How does a nanobody grip a surface that mixes oil with charge? On the ThiamineS protein from Methanobacterium, the site in question runs across strands and a helix, with valines, isoleucines and a methionine lying among acidic and polar groups. Covering the greasy side chains is favorable, but any polar group that loses its water needs a new partner.

The target sequence: MKINVKVGNNEDTVTISGEKTIKDLLESMEIAAETVVVKKNDYIVIDEEILEDGDSIEVIQVIYGG

The starting nanobody: ELQLVESGGGLVQAGGSLTVSCAASGDTKNIFRMGWSRQAPGKERELVAEIFFSGGINYADTVKGRFTISRDNAKNTLYLQMNSLKPEDTAMYYCAAATELTFPGRFDHWGQGTQVTVSG

Modelled complex:
């Protein structure tokens, strides 16, 4: 299956084999879940949410002070 | 079919610098991650560096502070800038790519390699 993933200014299609979750996506990029908010098809989701074909995923970094 | 072609290898003196390049061609639309691995004679292939499409970068401890990985997304070209080279860095350097969601350090496509030899 394929999903669209956006992280900051980087956006691309990701190919997935088998069942994967938001947690799997974050781990594949070494992103700590507590550092981001994830939207699936414009809804905020938890890291246990299952990825489905055609999903639009946006990973939004929580900005650390500055 | 995704093709990876390395270039830029050669002979360099210890303490010197060298940049190797990897051109990705063919089915490049499904590249999830790219990286460099190396294999010295008599040793197992080891990860050197990897860059995620998100911009995240991972380096092996043995090259941190000396090597820099970068990617030109417009040209589908991956670079490895190697500074402060040591004889221990002598190896065949392989460009690698993952075309689907996988654990970091895992790749499914490999180039033929480019030889880097560091004389001391």
């Amino acid at each position: 299956m394929k999903i669209n993933v956006k992280v900051g200014n980087n956006e691309d299609t990701v190919t997935i084999s088998g069942e994967k979750t938001i947690k799997d996506l974050l781990e594949s990029m070494e992103i700590a879940a507590e550092t981001v908010v994830v939207k699936k098809n414009d809804y905020i989701v938890i890291d246990e949410e299952i990825l489905e074909d055609g999903d639009s995923i946006e990973v939004i970094q929580v900005i650390y002070g500055g | 079919e995704l093709q990876l072609v390395e270039s830029g290898g050669g002979l360099v003196q210890a303490g010197g610098s060298l940049t190797v390049s990897c051109a990705a061609s063919g089915d490049t639309k499904n590249i999830f991650r790219m990286g460099w691995s190396r294999q010295a004679p008599g040793k197992e292939r080891e990860l050197v560096a990897e860059i995620f499409f998100s911009g995240g970068i991972n380096y092996a401890d043995t090259v941190k502070g000396r090597f820099t990985i970068s990617r030109d997304n417009a040209k589908n070209t991956l670079y490895l800038q190697m500074n402060s080279l040591k004889p221990e860095d002598t190896a065949m350097y392989y460009c690698a790519a993952a075309t689907e969601l996988t654990f970091p350090g895992r790749f499914d496509h490999w180039g033929q390699g480019t030889q880097v030899t560091v004389s001391g």

All structures and binding changes here are computed predictions, with nothing measured at the bench. Each round alters the running best, initially the starting nanobody. Residues belong to the binder unless introduced as the target's.

## Round 1: position 103

Is the F103P variant predicted to bind more tightly or more loosely than the running best? Neither; it ranks about the same. This CDR3 position makes no lasting target contact as phenylalanine or as proline, which probably explains the indifference. The replacement is set aside.

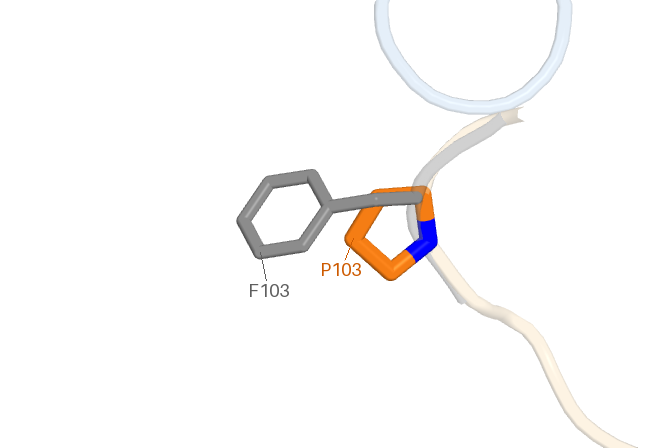
F103P has no target residue near enough to draw; in the close-ups, old side chains are gray, new ones orange and target residues blue. The close-ups each come from a single predicted structure, whose polar contacts are dashed; the description keeps to bonds found in a majority of the models.

## Round 2: position 104

Does P104H, one step along CDR3, improve predicted affinity? No, it drops sharply. Proline rests against the target's S28 and E30, whereas the histidine variant cannot be placed reliably. Proline's compact ring, or its restraint on the backbone, may be what suits this spot.

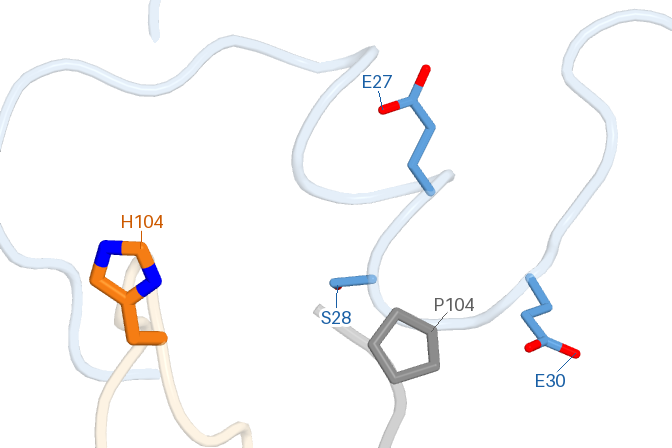
P104H, laid onto the earlier pose, beside target E27, S28 and E30.

## Round 3: positions 53 and 54

How does F53V+S54F affect modelled binding? Very negatively. In CDR2, F53 lies against the target's V5, V7, N10, D12 and M29, while S54 touches target V7 and makes a backbone hydrogen bond to target N10. The variant has no dependable binding arrangement, and the two replacements' effects cannot be separated.

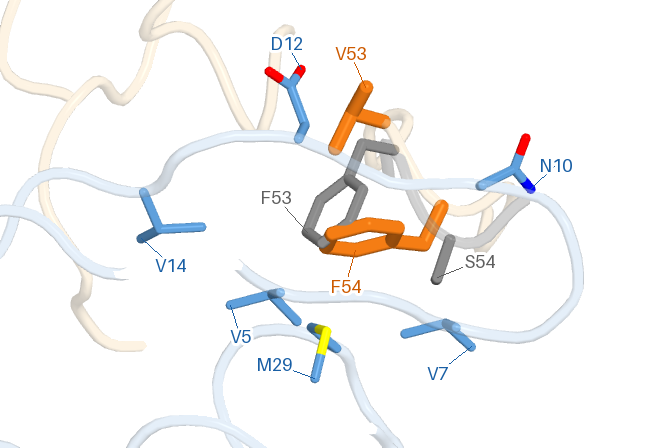
F53V+S54F with target V5, V7, N10, D12, V14 and M29.

## Round 4: positions 31 and 101

Should we expect a tighter or a looser binder from I31K+L101A? Far looser, with no credible complex. I31 in CDR1 only grazes target D12. L101 in CDR3 pairs its backbone with target T15 and nestles among the target's I16, K20, L25 and S28. Alanine could not fill that space, though the lysine may also contribute to the loss.

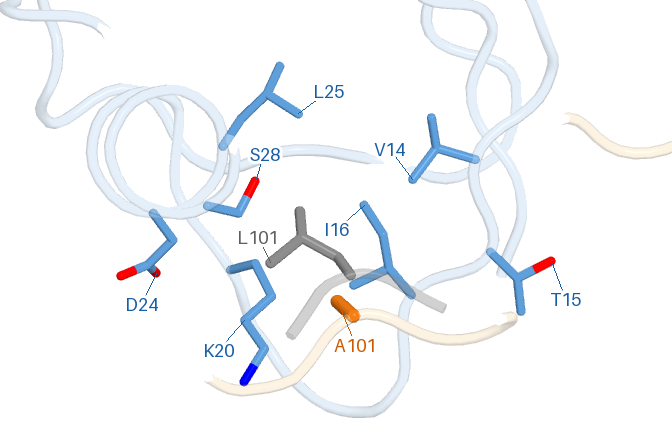
L101A, superimposed on the earlier pose, among target residues including T15, I16, K20, L25 and S28.

## Round 5: positions 29 and 100

Can you tell whether K29L+E100D raises computed affinity? It lowers it greatly. K29 in CDR1 skims the target's D12 and T13, and E100 in CDR3 leans on target T15 while hydrogen bonding to target S17. The variant's placement is uncertain. Aspartate may be too short for that bond, but neither replacement is tested alone.

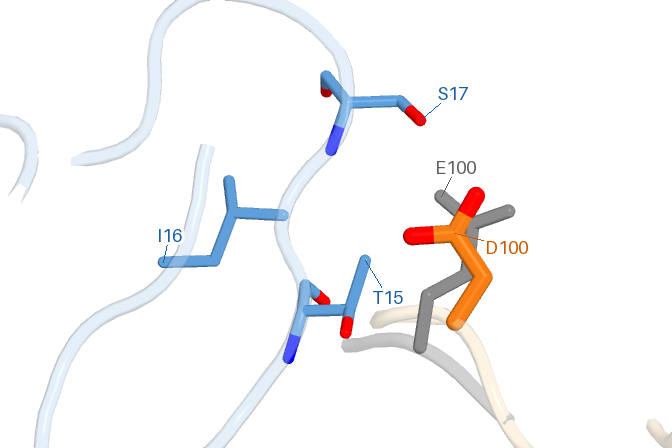
E100D, laid onto the earlier pose, near target T15, I16 and S17.

## Round 6: position 54

What does S54Y do to predicted binding? It strengthens it greatly. Tyrosine keeps serine's contact with target V7 and the backbone bond to target N10. It also reaches the target's M29 and I31 and hydrogen bonds to that methionine's backbone. A ring tipped with a hydroxyl seems well suited to greasy side chains beside an available backbone group.

Elsewhere, N30 engages target D12 and T13, L101 gains target V14, and F53 lets go of target V7. This variant becomes the running best.

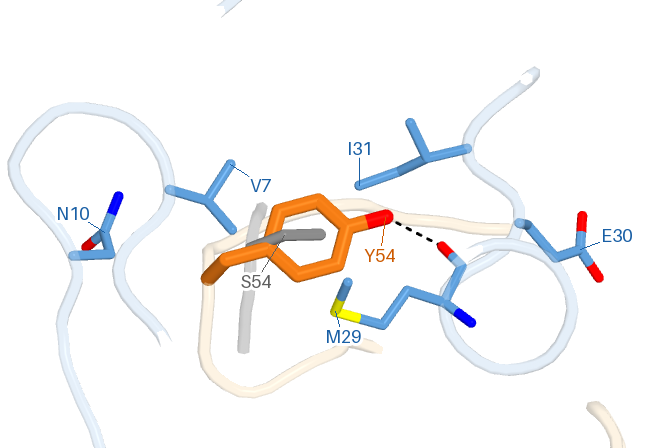
S54Y with target V7, N10, M29, E30 and I31.

## Round 7: position 30

Does N30S tighten or loosen the modelled complex? It loosens it considerably. The CDR1 asparagine hydrogen bonds to target D12 and touches target T13; serine holds neither, presumably for lack of reach. F53 also shifts, trading the target's V14 for its V7, N10 and E11.

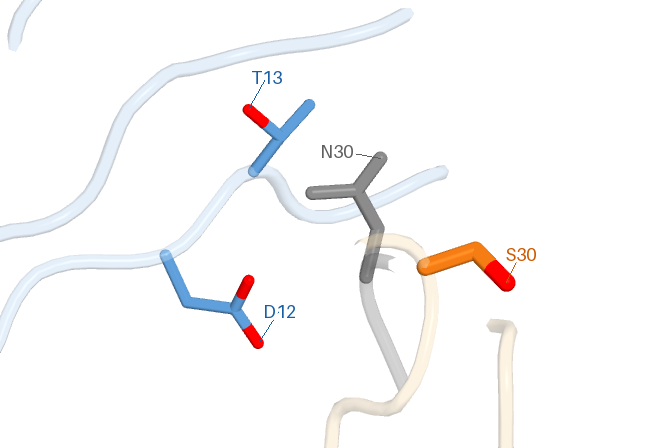
N30S beside target D12 and T13.

## Round 8: position 52

Would you say F52D improves predicted affinity? No, it falls steeply. F52 in CDR2 covers the target's M29 and E30, and with aspartate no convincing fit emerges. A likely reason is that the replacement uncovers the methionine and brings two negative charges together.

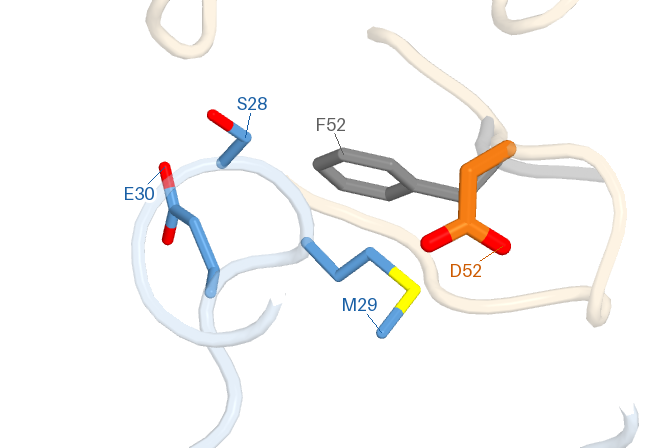
F52D, overlaid on the earlier pose, with target S28, M29 and E30.

## Round 9: position 54

How does computed binding respond to Y54A? Very badly, and the nanobody's placement becomes unreliable. A methyl group can neither span the target's V7, M29 and I31 nor supply tyrosine's side-chain hydrogen bond, which plausibly accounts for the loss.

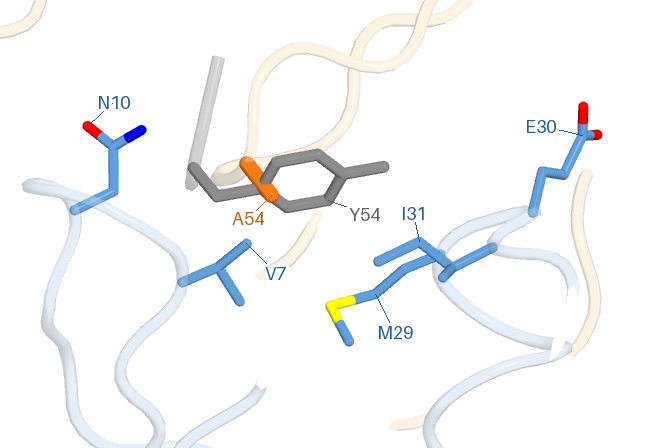
Y54A with target V7, N10, M29, E30 and I31.

## Round 10: position 50

Against the running best, is E50A predicted to be tighter or looser? Tighter. E50 in CDR2 holds a negative charge close to target E30. Alanine makes no persistent contact, so the gain probably comes from relieving repulsion. T102 also acquires a backbone hydrogen bond to target S28. E50A joins S54Y in the running best.

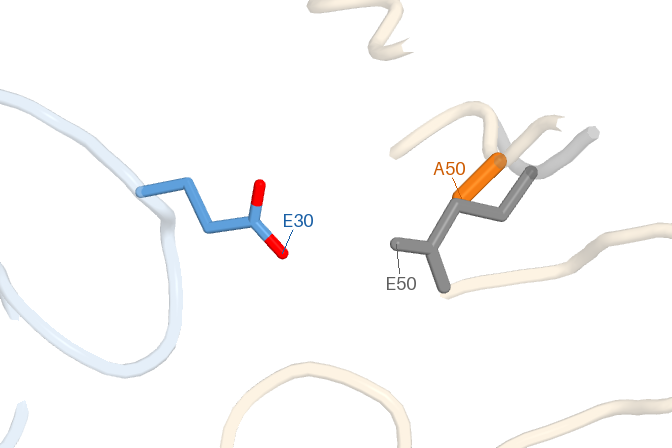
E50A near target E30.

## Round 11: position 33

Does R33L bring higher modelled affinity? No, much lower. R33 in CDR1 merely brushes target S28, and leucine makes no steady contact, so the direct contacts explain little. The effect may be indirect: T102 loses its bond to target S28, P104 leaves target E30, and F53 swaps the target's V14 for its E11.

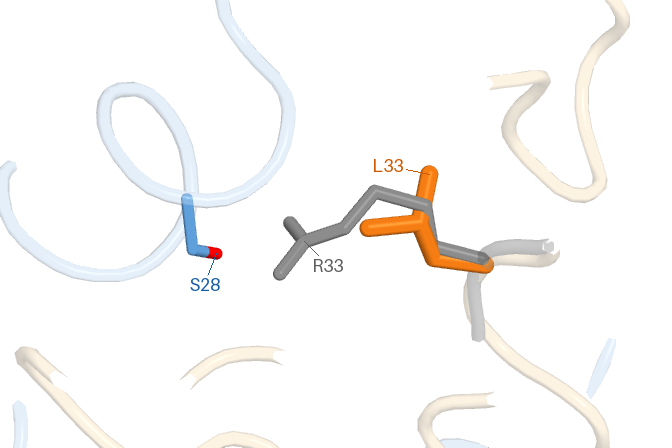
R33L beside target S28.

## Round 12: positions 53 and 54

What happens to predicted binding with F53K+Y54L? It weakens drastically, leaving no trustworthy complex. F53 now contacts the target's V5, D12, V14 and M29, a mostly nonpolar setting for a lysine. Leucine, meanwhile, lacks Y54's means of bonding to the backbone of target M29. Either replacement, or both, could be responsible.

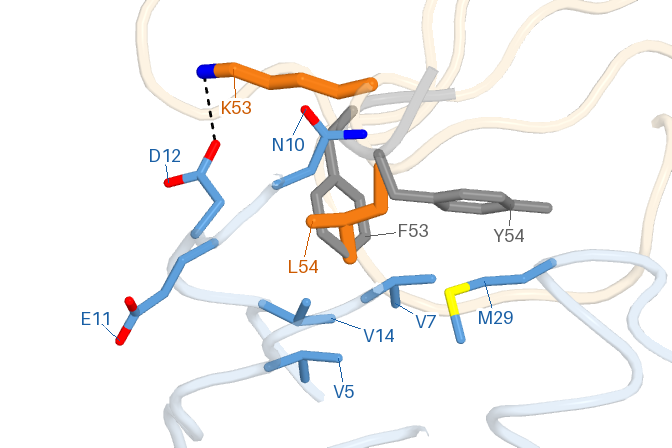
F53K+Y54L among target residues including V5, V7, N10, D12, V14 and M29.

## Round 13: position 104

Is the expected grip tighter or looser with P104S? Much looser. Proline's contact with target E30 disappears, as does the bond from T102 to target S28, although F52 now touches that serine. Since both histidine and serine fare poorly here, proline may be holding CDR3 in a useful shape.

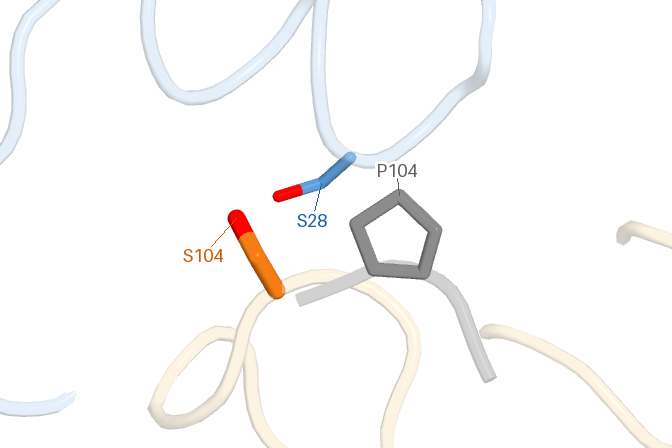
P104S near target S28, with the old binder laid onto the new pose.

## Round 14: position 32

Can F32T improve computed affinity? No, it drops a long way. The CDR1 ring bridges the target's V14, S28 and M29, while threonine reaches only the valine. N30 loses its bond to target D12, and L101 gives up the target's I16 and L25 for its M29. The ring appears to position its neighbors as well as fill space.

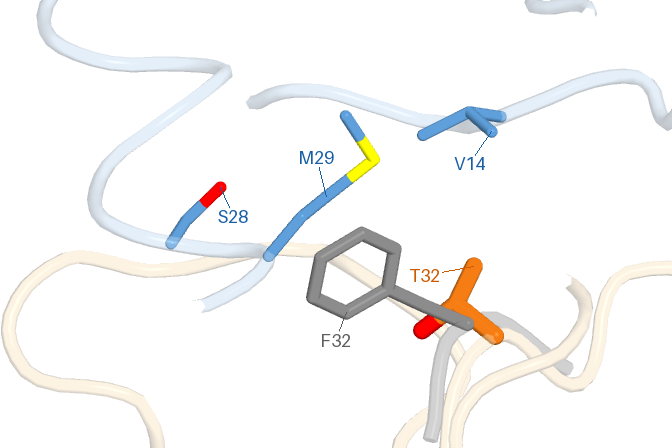
F32T with target V14, S28 and M29.

## Round 15: positions 54 and 105

How is modelled binding affected by Y54P+G105L? It suffers heavily, and no reliable arrangement is found. Proline removes the aromatic ring lying on the target's V7, M29 and I31. Leucine adds bulk in CDR3, where G105 only just meets target E30. Both could distort their loops, and the loss cannot be apportioned.

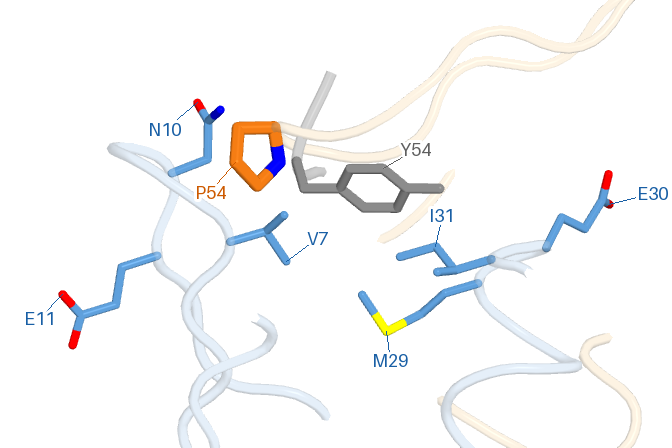
Y54P, placed on the earlier pose, with target V7, N10, E11, M29, E30 and I31.

## Round 16: position 54

Does Y54R give a tighter or a looser predicted binder? A far looser one, with no settled position on the target. Arginine is long and donates hydrogen bonds, but its flexible, charged side chain is probably a poor substitute for tyrosine against the target's V7, M29 and I31.

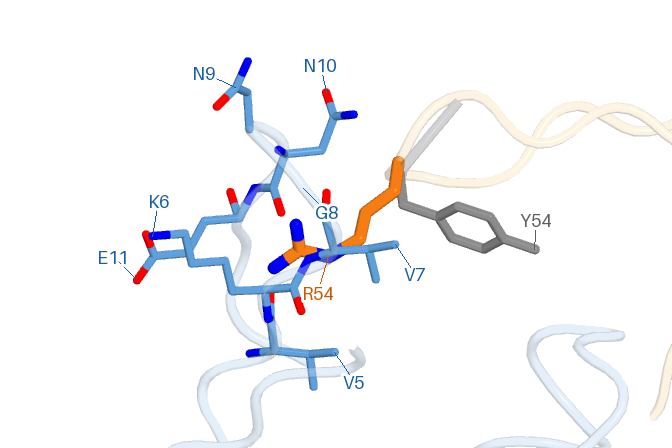
Y54R, laid onto the earlier pose, beside the target stretch from V5 to E11.

## Round 17: position 100

Should we expect better affinity from E100N? No, far worse. Glutamate touches target T15 and hydrogen bonds to target S17, while the asparagine variant cannot be positioned with confidence. Asparagine is both shorter and neutral, so reach, charge or both may matter.

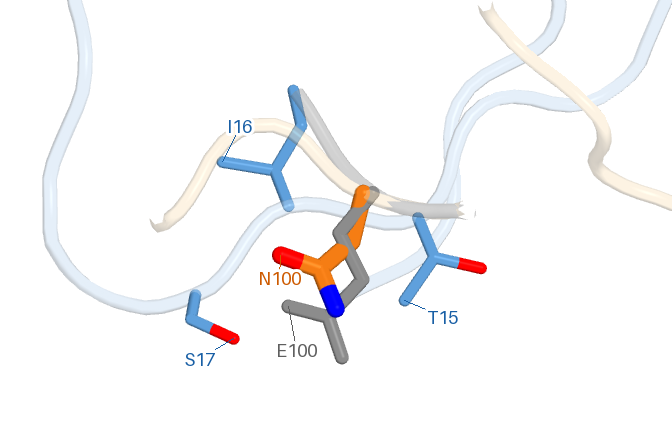
E100N with target T15, I16 and S17.

## Round 18: position 53

What effect does F53I have on computed binding? A strongly negative one, with no clear fit remaining. Isoleucine is hydrophobic too, so greasiness alone seems insufficient. The surface formed by the target's V5, D12, V14 and M29 apparently prefers a broad, flat ring to a branched chain.

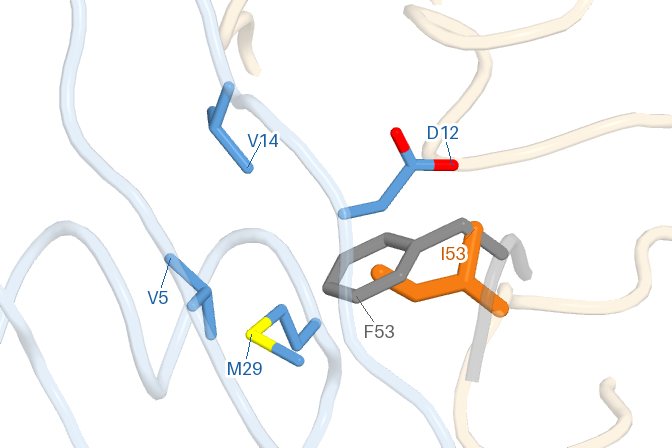
F53I with target V5, D12, V14 and M29.

## Round 19: positions 52 and 103

Is F52L+F103P predicted to bind more tightly or more loosely than the running best? More tightly, and both replacements are kept. L52 retains phenylalanine's contact with target M29 but drops target E30, and P103 lightly touches target S28, where F103 had no lasting contact. Unlike aspartate, leucine keeps position 52 nonpolar. F103P alone changes little in round 1, but that is a different background, so the credit belongs to the pair.

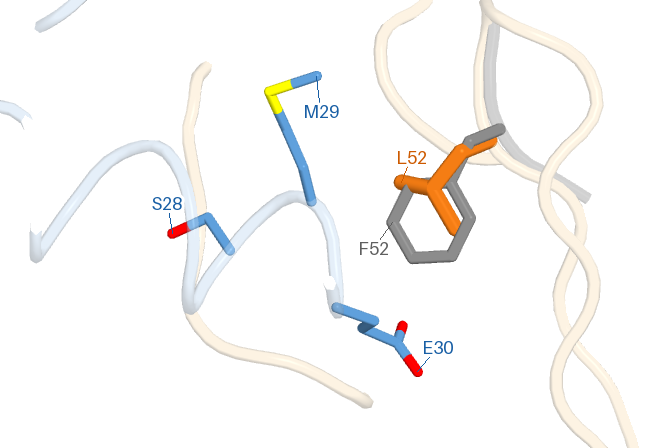
F52L with target S28, M29 and E30.

## What the target wants

The best design overall carries E50A+F52L+S54Y+F103P, has a confidently modelled interface, and is predicted to bind far better than the start.

Its sequence: ELQLVESGGGLVQAGGSLTVSCAASGDTKNIFRMGWSRQAPGKERELVAAILFYGGINYADTVKGRFTISRDNAKNTLYLQMNSLKPEDTAMYYCAAATELTPPGRFDHWGQGTQVTVSG

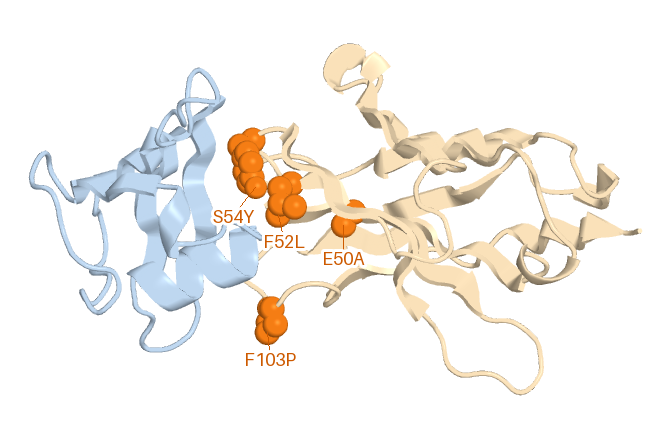
The whole final complex, with the target pale blue, the binder pale orange and the side chains of E50A+F52L+S54Y+F103P as orange spheres.

The predictions favor nonpolar cover around the target's M29 and nearby valines: aromatic rings at binder positions 32 and 53, a hydrophobic residue such as leucine at 52, and tyrosine at 54, which both packs and hydrogen bonds. In CDR3 they favor leucine at 101, bridging the target's strand and helix, and proline at 104.

Around that core they favor polar groups with enough reach, namely N30 for target D12 and E100 for target S17. In the final model, R33 hydrogen bonds to the backbone of target S28 and forms a salt bridge with target E30, which also takes a hydrogen bond from N58.

They disfavor acids at 50 or 52, close to target E30, as well as smaller or charged substitutes for the rings at 53 and 54. They also counsel care with residues that look idle, since R33 scarcely meets the target in round 11 and replacing it is still costly.